# Substitutions in a minibinder against a Thermococcaceae helix-turn-helix protein

The target was the helix-turn-helix type 11 domain-containing protein from Thermococcaceae.

Target sequence: MLVLLHSESASVHECLKTISELSKMKLPPQGKITTSKIKISTGAFLSISLALTIDLAHQYRPGIAAEYSVSGSKEKAIEELQEKLNSHITPDIEIVDFQLETYTTPVTRRTYAIGVIVFNKPRKVHSEDYMLQNRRKVLAKVLELLNYNPKALNISELARMFGVSRDTIYNDIQQIIKNVEV

Starting binder sequence: GLVAQIIETERQIRRAEARVEGLSESLKYHRAILSPEAPRVEAMLIAAMARLDRLEAREARLNLEYMAQ

Predicted structure:
């Protein structure tokens, strides 16, 4: 299966948003990206083009992540971009390809750094232990932000977000609190 | 002049980016704790992103004009 995506805009933010929307619309719900070509062209307009081949016989979820940063220095723009791109990377994601471009404005000398990652996520989730650990890691961060007050949590919403039962979320929270000396 | 407009537009972009970043972090927090404020913060974020889009488009037009002279 061949999937072609293209976005072009004077707004970097709008261009990346369009790529995200196109990926949700054009990528199949199941399949493995086997080849990719990513082209990022800068100038008066940002242009992002992707040509992907997808093997539908695999139980993967194909995906695209696109991010940008802006800084007064190229090095800092690239560093910030790397942090944003890495936020999309989990142990269960298989990176197929990535591309980076920079653009420095002619008068103000601000550097835009634009990055695109093409990846596959296994449709078959990791082991029960891995999924439990990852879920509890996220929940622990949320609880830390709440100063470990579980009454501020909406258990039903968390269950929906993670695709698990309310009892599963409740048990996760009890284990997190038990492991913390508070 | 053109250069002055470019400089001012870039300043406005930096402020708009900071506002989008701040609202994005606030929305992430409110969603994580399932706050009833999350929809209002999201509406503010959408408006802030729309302004950023307009400013970036203006900068692109001004930069194109600058490069053409």
């Amino acid at each position: 299966m061949l999937v072609l995506l293209h976005s072009e805009s004077a707004s970097v933010h709008e261009c990346l948003k369009t790529i995200s929307e196109l990926s949700k619309m054009k990528l199949p719900p199941q399949g493995k990206i086997t080849t990719s070509k990513i082209k990022i062209s800068t100038g008066a307009f940002l242009s992002i083009s992707l040509a992907l081949t997808i093997d539908l016989a695999h139980q993967y979820r194909p995906g695209i992540a696109a991010e940008y940063s802006v800084s007064g220095s190229k090095e800092k723009a690239i560093e910030e971009l790397q942090e944003k791109l890495n936020s999309h990377i989990t142990p269960d994601i298989e990176i197929v390809d990535f591309q980076l471009e920079t653009y420095t404005t002619p008068v103000t000398r601000r550097t835009y750094a634009i990055g695109v990652i093409v990846f596959n996520k296994p449709r078959k989730v990791h082991s029960e232990d891995y999924m439990l650990q990852n879920r509890r890691k996220v929940l622990a961060k949320v609880l830390e932000l709440l100063n470990y007050n579980p009454k501020a949590l909406n258990i039903s919403e968390l269950a929906r977000m993670f695709g698990v039962s309310r009892d599963t979320i409740y048990n996760d929270i009890q284990q997190i609190i038990k492991n913390v000396e508070v | 002049g053109l250069v002055a407009q470019i400089i001012e537009t870039e300043r406005q972009i930096r402020r708009a980016e900071a506002r989008v970043e701040g609202l994005s972090e606030s929305l992430k927090y409110h969603r994580a704790i399932l706050s009833p404020e999350a929809p209002r913060v999201e509406a503010m974020l959408i408006a802030a992103m729309a302004r950023l889009d307009r400013l970036e488009a203006r900068e692109a037009r001004l930069n194109l004009e600058y490069m053409a002279q």

All structures and effects described here came from computation, and none was measured in an experiment.

## Trial 1: Arg14Asp/Met49Ser

Binder Arg14, on helix 1, lay against the like-charged target Arg110, while binder Met49, on helix 2, rested on target His13. Predicted affinity was higher with the pair, which became the running best.

Asp14 formed a salt bridge with target Arg110, taking over from binder Glu17, and Ser49 only grazed target His13 and Lys17. Hydrogen bonds also appeared from binder Glu10, Glu17 and Asp53 to target Thr108, Tyr68 and the Glu14 backbone, respectively. Turning repulsion into attraction probably helped, though neither substitution was tested alone.

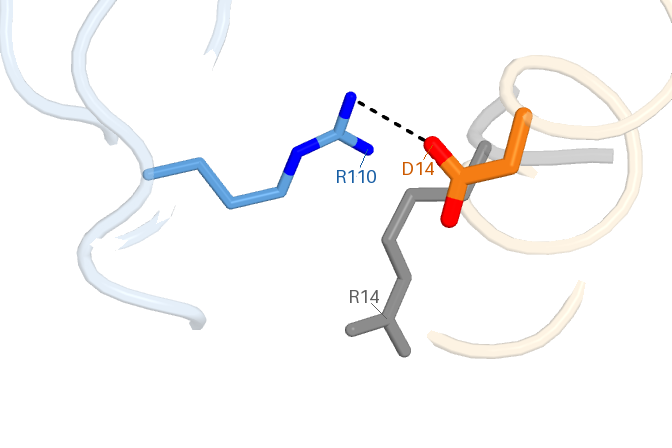
Arg14Asp beside target Arg110, with the old side chain in gray, the new one in orange and the target in blue. Each close-up shows one of several predicted models, with close polar atoms joined by dashes; the discussion ignores those that don't recur across predictions.

## Trial 2: Met67Glu

Near the end of helix 2, binder Met67 leaned on target Pro106. Computed binding went up sharply, and the substitution was carried forward. Glu67 touched the same proline and gained no new partner, so the contacts did not explain the improvement.

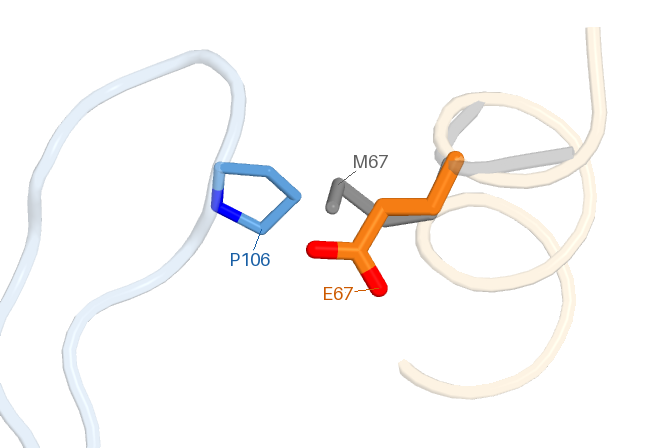
Met67Glu beside target Pro106, with the old binder laid onto the new pose.

## Trial 3: Glu10Lys

Binder Glu10, on helix 1, made a hydrogen bond to target Thr108 and a salt bridge to target Arg110. The charge reversal was predicted to destabilize the complex severely, and no reliable binding mode emerged. Lysine presumably put a positive charge where the arginine favored a negative one.

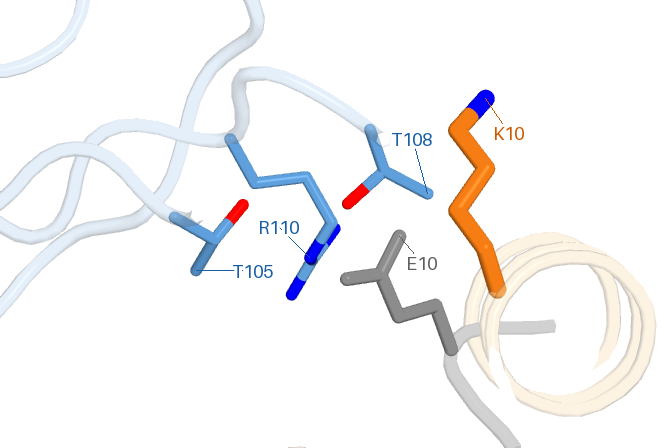
Glu10Lys with target Thr105, Thr108 and Arg110.

## Trial 4: Ser49Asn/Glu56Tyr

Binder Ser49 brushed target His13 and Lys17. Further along helix 2, Glu56 hydrogen-bonded to target Ser11, Tyr68 and the backbone of Val12 and His13. Predicted affinity was far lower for this pair, and the binder could not be placed with confidence. A bulky phenol would struggle to reproduce the carboxylate's network, although Asn49 may have contributed.

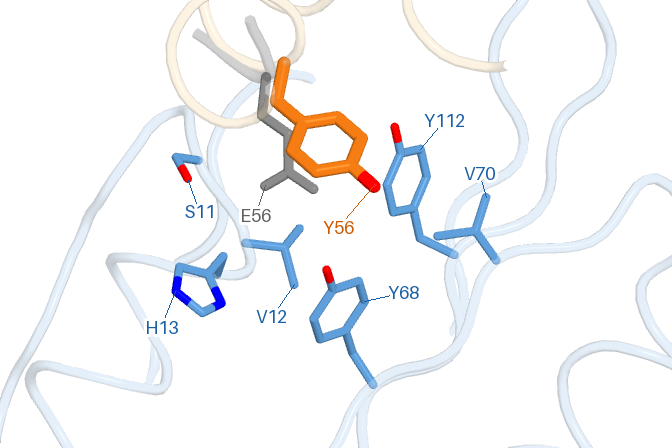
Glu56Tyr among target residues including Ser11, Val12, His13 and Tyr68.

## Trial 5: Asp14Ala

Binder Asp14 was salt-bridged to target Arg110. With alanine there, computed binding went down.

Ala14 hardly reached the arginine, and binder Val3, Glu10 and Glu17 lost interactions with target Val107, Thr108 and Tyr68, respectively. This suggested that the acid was useful in itself, beyond removing the original arginine's repulsion.

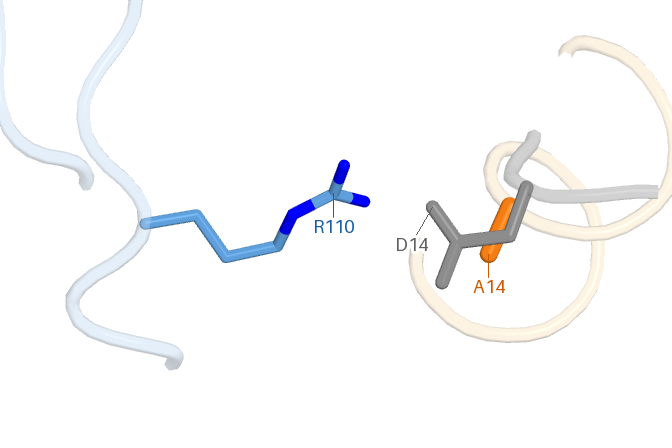
Asp14Ala beside target Arg110.

## Trial 6: Asp53Arg

On helix 2, binder Asp53 hydrogen-bonded to target Ser11, His13 and the backbone of Glu14, while sitting close to that glutamate's negative charge. Arginine gave a much lower predicted affinity.

Arg53 did form a salt bridge with target Glu14, but the aspartate's hydrogen bonds vanished, as did the bond from binder Glu56 to target Tyr68. The network was apparently worth more than the new charge pair.

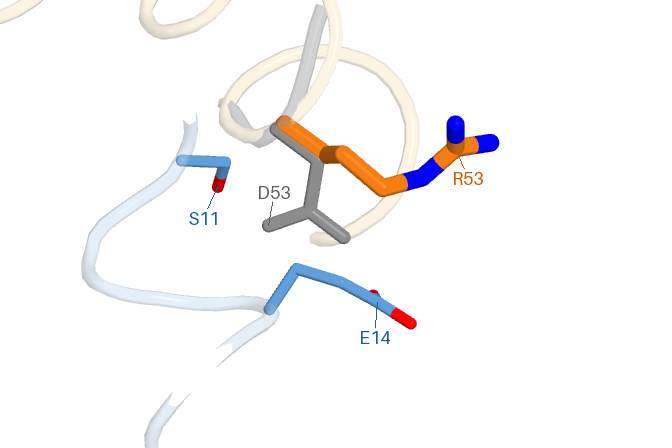
Asp53Arg with target Ser11 and Glu14, the old binder laid onto the new pose.

## Trial 7: Asp53Glu

This substitution lengthened the binder acid that bonded to target Ser11, His13 and Glu14. Computed binding was essentially unchanged, and the running best kept aspartate. Glu53 retained the hydrogen bond to target His13 and lost the others, but reached target Lys17 for a salt bridge, which may have evened the trade.

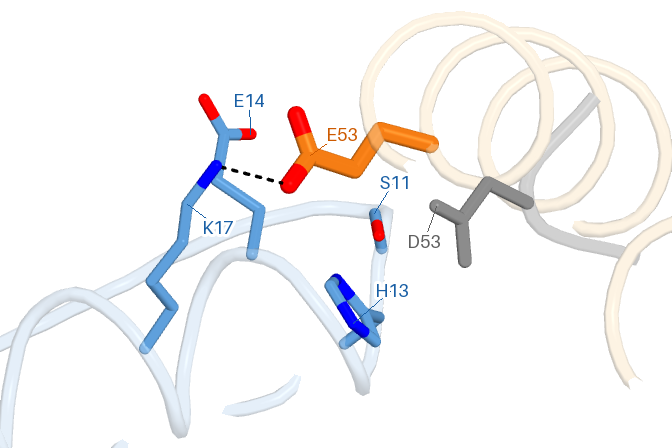
Asp53Glu with target Ser11, His13, Glu14 and Lys17.

## Trial 8: Glu67Tyr

Binder Glu67 lay against target Pro106. Tyrosine was predicted to destabilize the complex strongly. The ring still met the proline, while binder Val3 lost touch with target Val107. Aromatic rings often stack well on proline, and these small contact changes did not account for so large a drop.

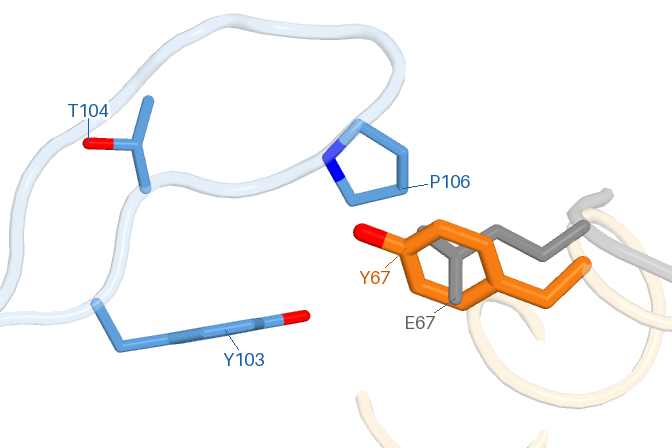
Glu67Tyr with target Tyr103, Thr104 and Pro106.

## Trial 9: Ile7Asn/Leu34Ile

Binder Ile7, on helix 1, skimmed target Thr108, and Leu34, in the binder's loop, had no consistent partner. Computed binding fell steeply.

Asn7 lightly touched target Val107 and Thr108, and Ile34 remained unengaged. Binder Val3, Glu10 and Glu17 lost the same interactions as in trial 5, hinting that helix 1 sat differently, but either substitution could have been responsible.

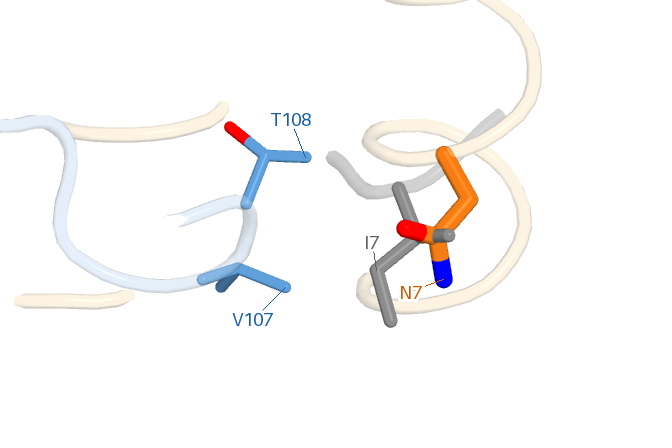
Ile7Asn near target Val107 and Thr108.

## Trial 10: Glu17Ser

Binder Glu17, on helix 1, hydrogen-bonded to target Tyr68. Serine was predicted to stabilize the complex, and this variant became the running best.

Ser17 made no lasting target contact, but binder Glu59 gained a salt bridge with target Arg110. Removing one acid from the neighborhood may have let another engage the arginine.

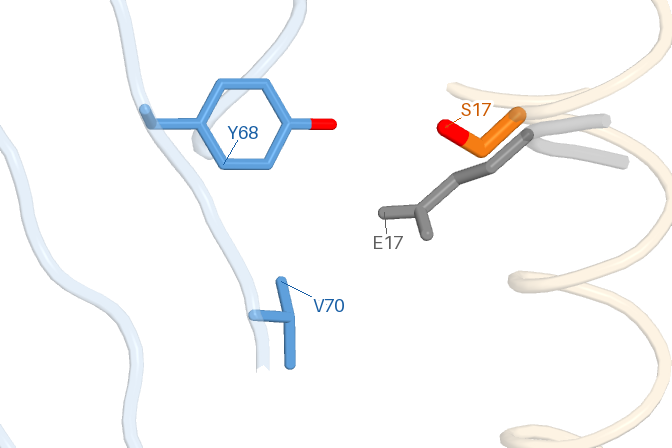
Glu17Ser near target Tyr68 and Val70.

## Trial 11: Asp53Leu

In the running best, binder Asp53 had a salt bridge to target Lys17 as well as its hydrogen bonds to target Ser11, His13 and Glu14. Predicted affinity was far lower with leucine, and the modelled pose was uncertain. Leucine has a similar branched shape but no polar side-chain atoms, so the site probably depended on the carboxylate.

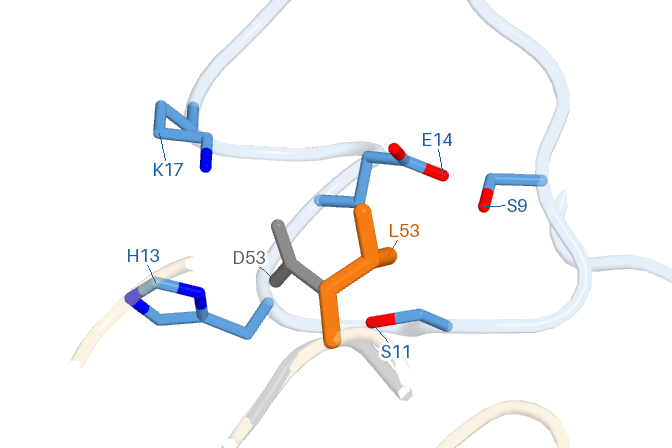
Asp53Leu laid onto the earlier design's pose, near target Ser11, His13, Glu14 and Lys17.

## Trial 12: Ile6Trp/Glu56Thr

Binder Ile6, on helix 1, contacted target Val107, while binder Glu56 bonded to target Ser11, Val12, His13 and Tyr68. Together the substitutions sent computed binding down sharply, leaving no dependable pose. Threonine was probably too short for the network and tryptophan possibly too large, but their effects could not be separated.

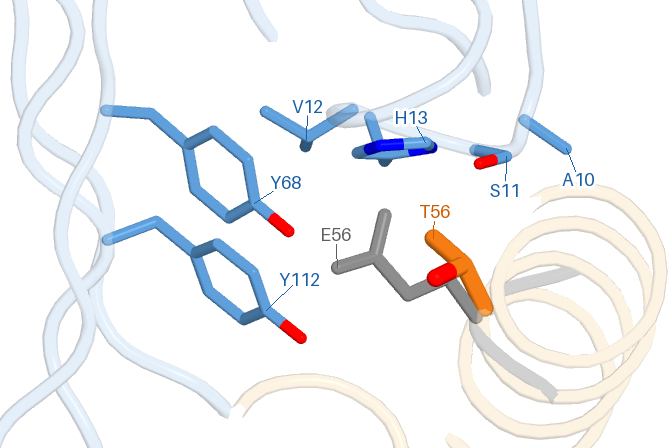
Glu56Thr laid onto the earlier design's pose, near target Ser11, Val12, His13 and Tyr68.

## Trial 13: Arg15Ser/Glu67Met

Binder Arg15, on helix 1, had no regular target contact, and binder Glu67 touched target Pro106. Predicted affinity stayed about level, so the running best was retained.

Ser15 found no partner, and Met67 rested on the proline. Given trial 2, restoring methionine should have been costly, so Arg15Ser may have compensated. Overall charge is one possible link, since this pair left it unchanged, whereas Met67Glu made the binder more negative and Glu67Tyr less so. Trial 10 showed that this was no general rule.

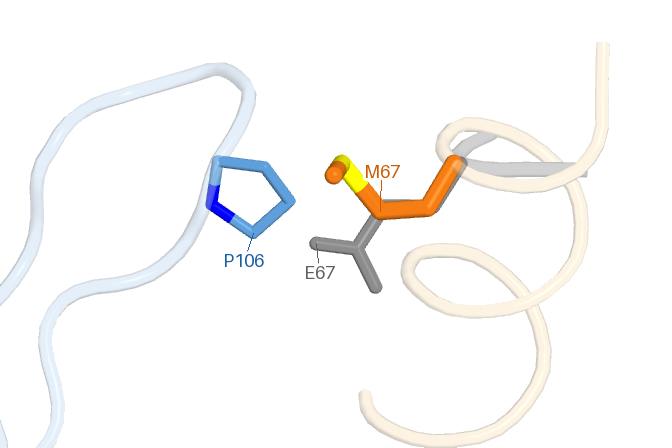
Glu67Met beside target Pro106.

## Trial 14: Glu56Gln/Asn63Met

On helix 2, binder Glu56 held its network around target Ser11, and binder Asn63 touched target Pro106. The pair was predicted to destabilize the complex greatly.

Gln56 kept the same hydrogen-bond partners and Met63 contacted target Thr105 and Pro106, but binder Glu59 lost its salt bridge to target Arg110. A neutral amide generally accepts weaker hydrogen bonds than a carboxylate, which could explain the result, although Met63 could also have been at fault.

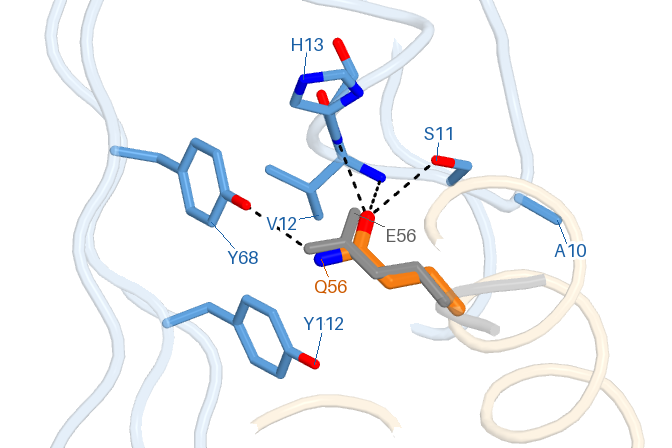
Glu56Gln among target residues including Ser11, Val12, His13 and Tyr68.

## Trial 15: Tyr66Leu

Binder Tyr66, late in helix 2, covered target Pro106 and Val107. Computed binding dropped a long way, and no trustworthy pose was found. Leucine is hydrophobic too, but it likely could not replace the broad, flat ring against this target loop.

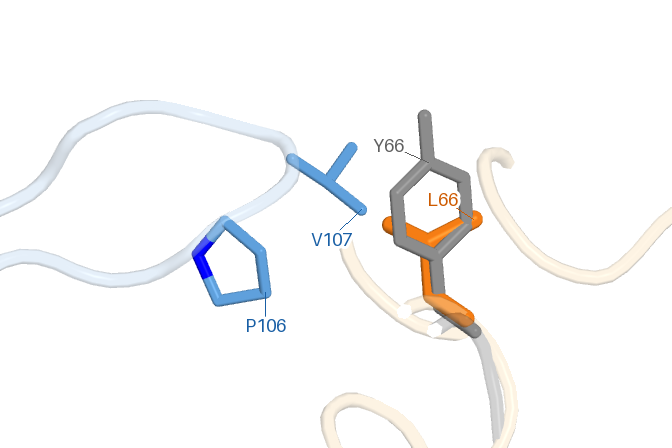
Tyr66Leu laid onto the earlier design's pose, with target Pro106 and Val107.

## Trial 16: Ala60Leu

Binder Ala60, on helix 2, made only glancing contact with target Ala10. Leucine left predicted affinity much lower and the binder's placement in doubt. One turn from binder Glu56, a larger side chain may have wedged the helix away from the target.

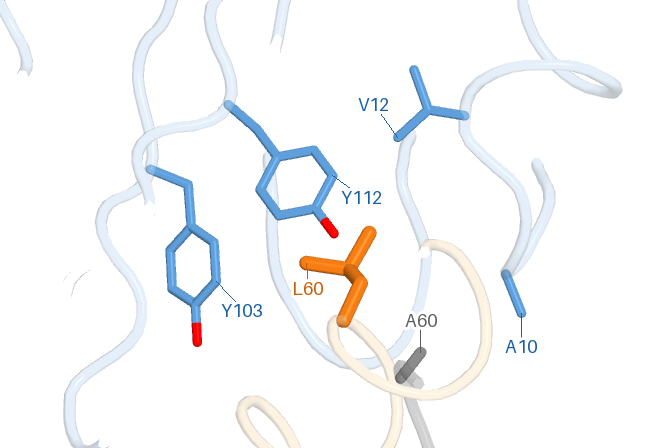
Ala60Leu with target Ala10, Val12, Tyr103 and Tyr112.

## Trial 17: Ser49Leu

Binder Ser49 sat just within reach of target His13 and Lys17. The substitution was predicted to destabilize the complex badly, with no well-defined binding mode. Since the starting design accommodated methionine here, leucine's less adaptable, branched shape was a likelier cause than size alone.

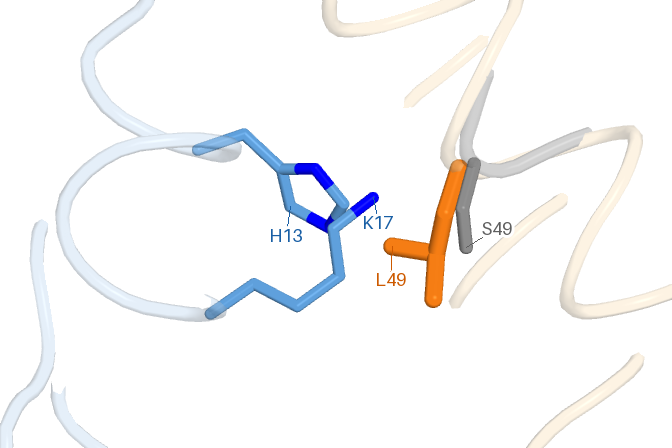
Ser49Leu laid onto the earlier design's pose, with target His13 and Lys17.

## Trial 18: Leu52Ala

Binder Leu52, on helix 2, pressed against target His13. Computed binding went down heavily with alanine.

Ala52 had no persistent contact, binder Asp53 lost its packing and backbone hydrogen bond with target Glu14, and binder Val3 left target Val107. The leucine probably both covered the histidine and supported the neighboring polar network.

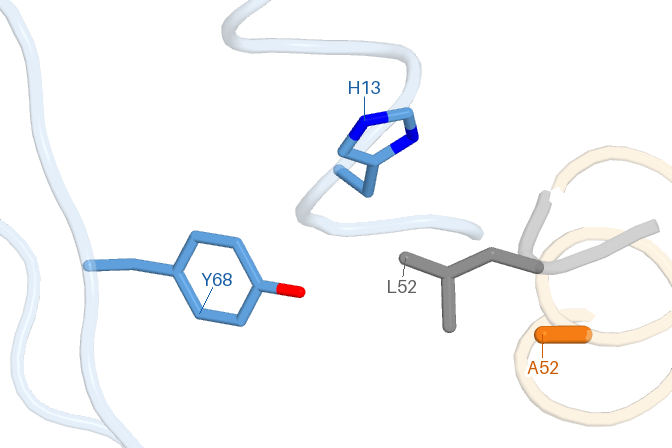
Leu52Ala with target His13 and Tyr68.

## The overall best design and what this target wants

The best design came from trial 10 and carried Arg14Asp/Glu17Ser/Met49Ser/Met67Glu. Its predicted affinity was far higher than that of the start, and its interface was modelled with confidence.

Final binder sequence: GLVAQIIETERQIDRASARVEGLSESLKYHRAILSPEAPRVEAMLIAASARLDRLEAREARLNLEYEAQ

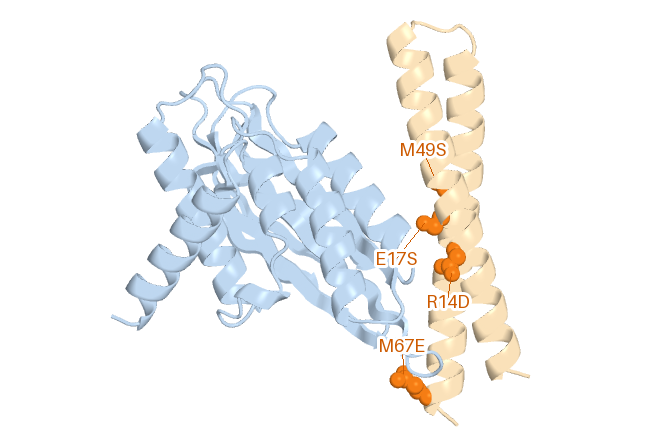
The final complex, with the target in pale blue, the binder in pale orange and side chains that differ from the start as orange spheres.

The predictions favored binder acids at two sites. Glu10, Asp14 and Glu59 surrounded target Arg110, while Glu56 and an acid at 53, either aspartate or glutamate, engaged the target stretch from Ser11 to Lys17. They also favored nonpolar cover, with binder Leu52 on target His13, binder Val3 and Ile6 on target Val107, and the binder's Tyr66 ring across target Pro106 and Val107.

Elsewhere on the binder, the models preferred small residues at 17, 49 and 60, and glutamate at 67, though methionine was tolerated alongside Ser15. They argued against positive charge at 10 or 53, leucine at 49, 53, 60 or 66, tyrosine at 67, and trimming 14 or 52 to alanine. Keeping Glu56 also looked safest, although it was only ever replaced together with another residue.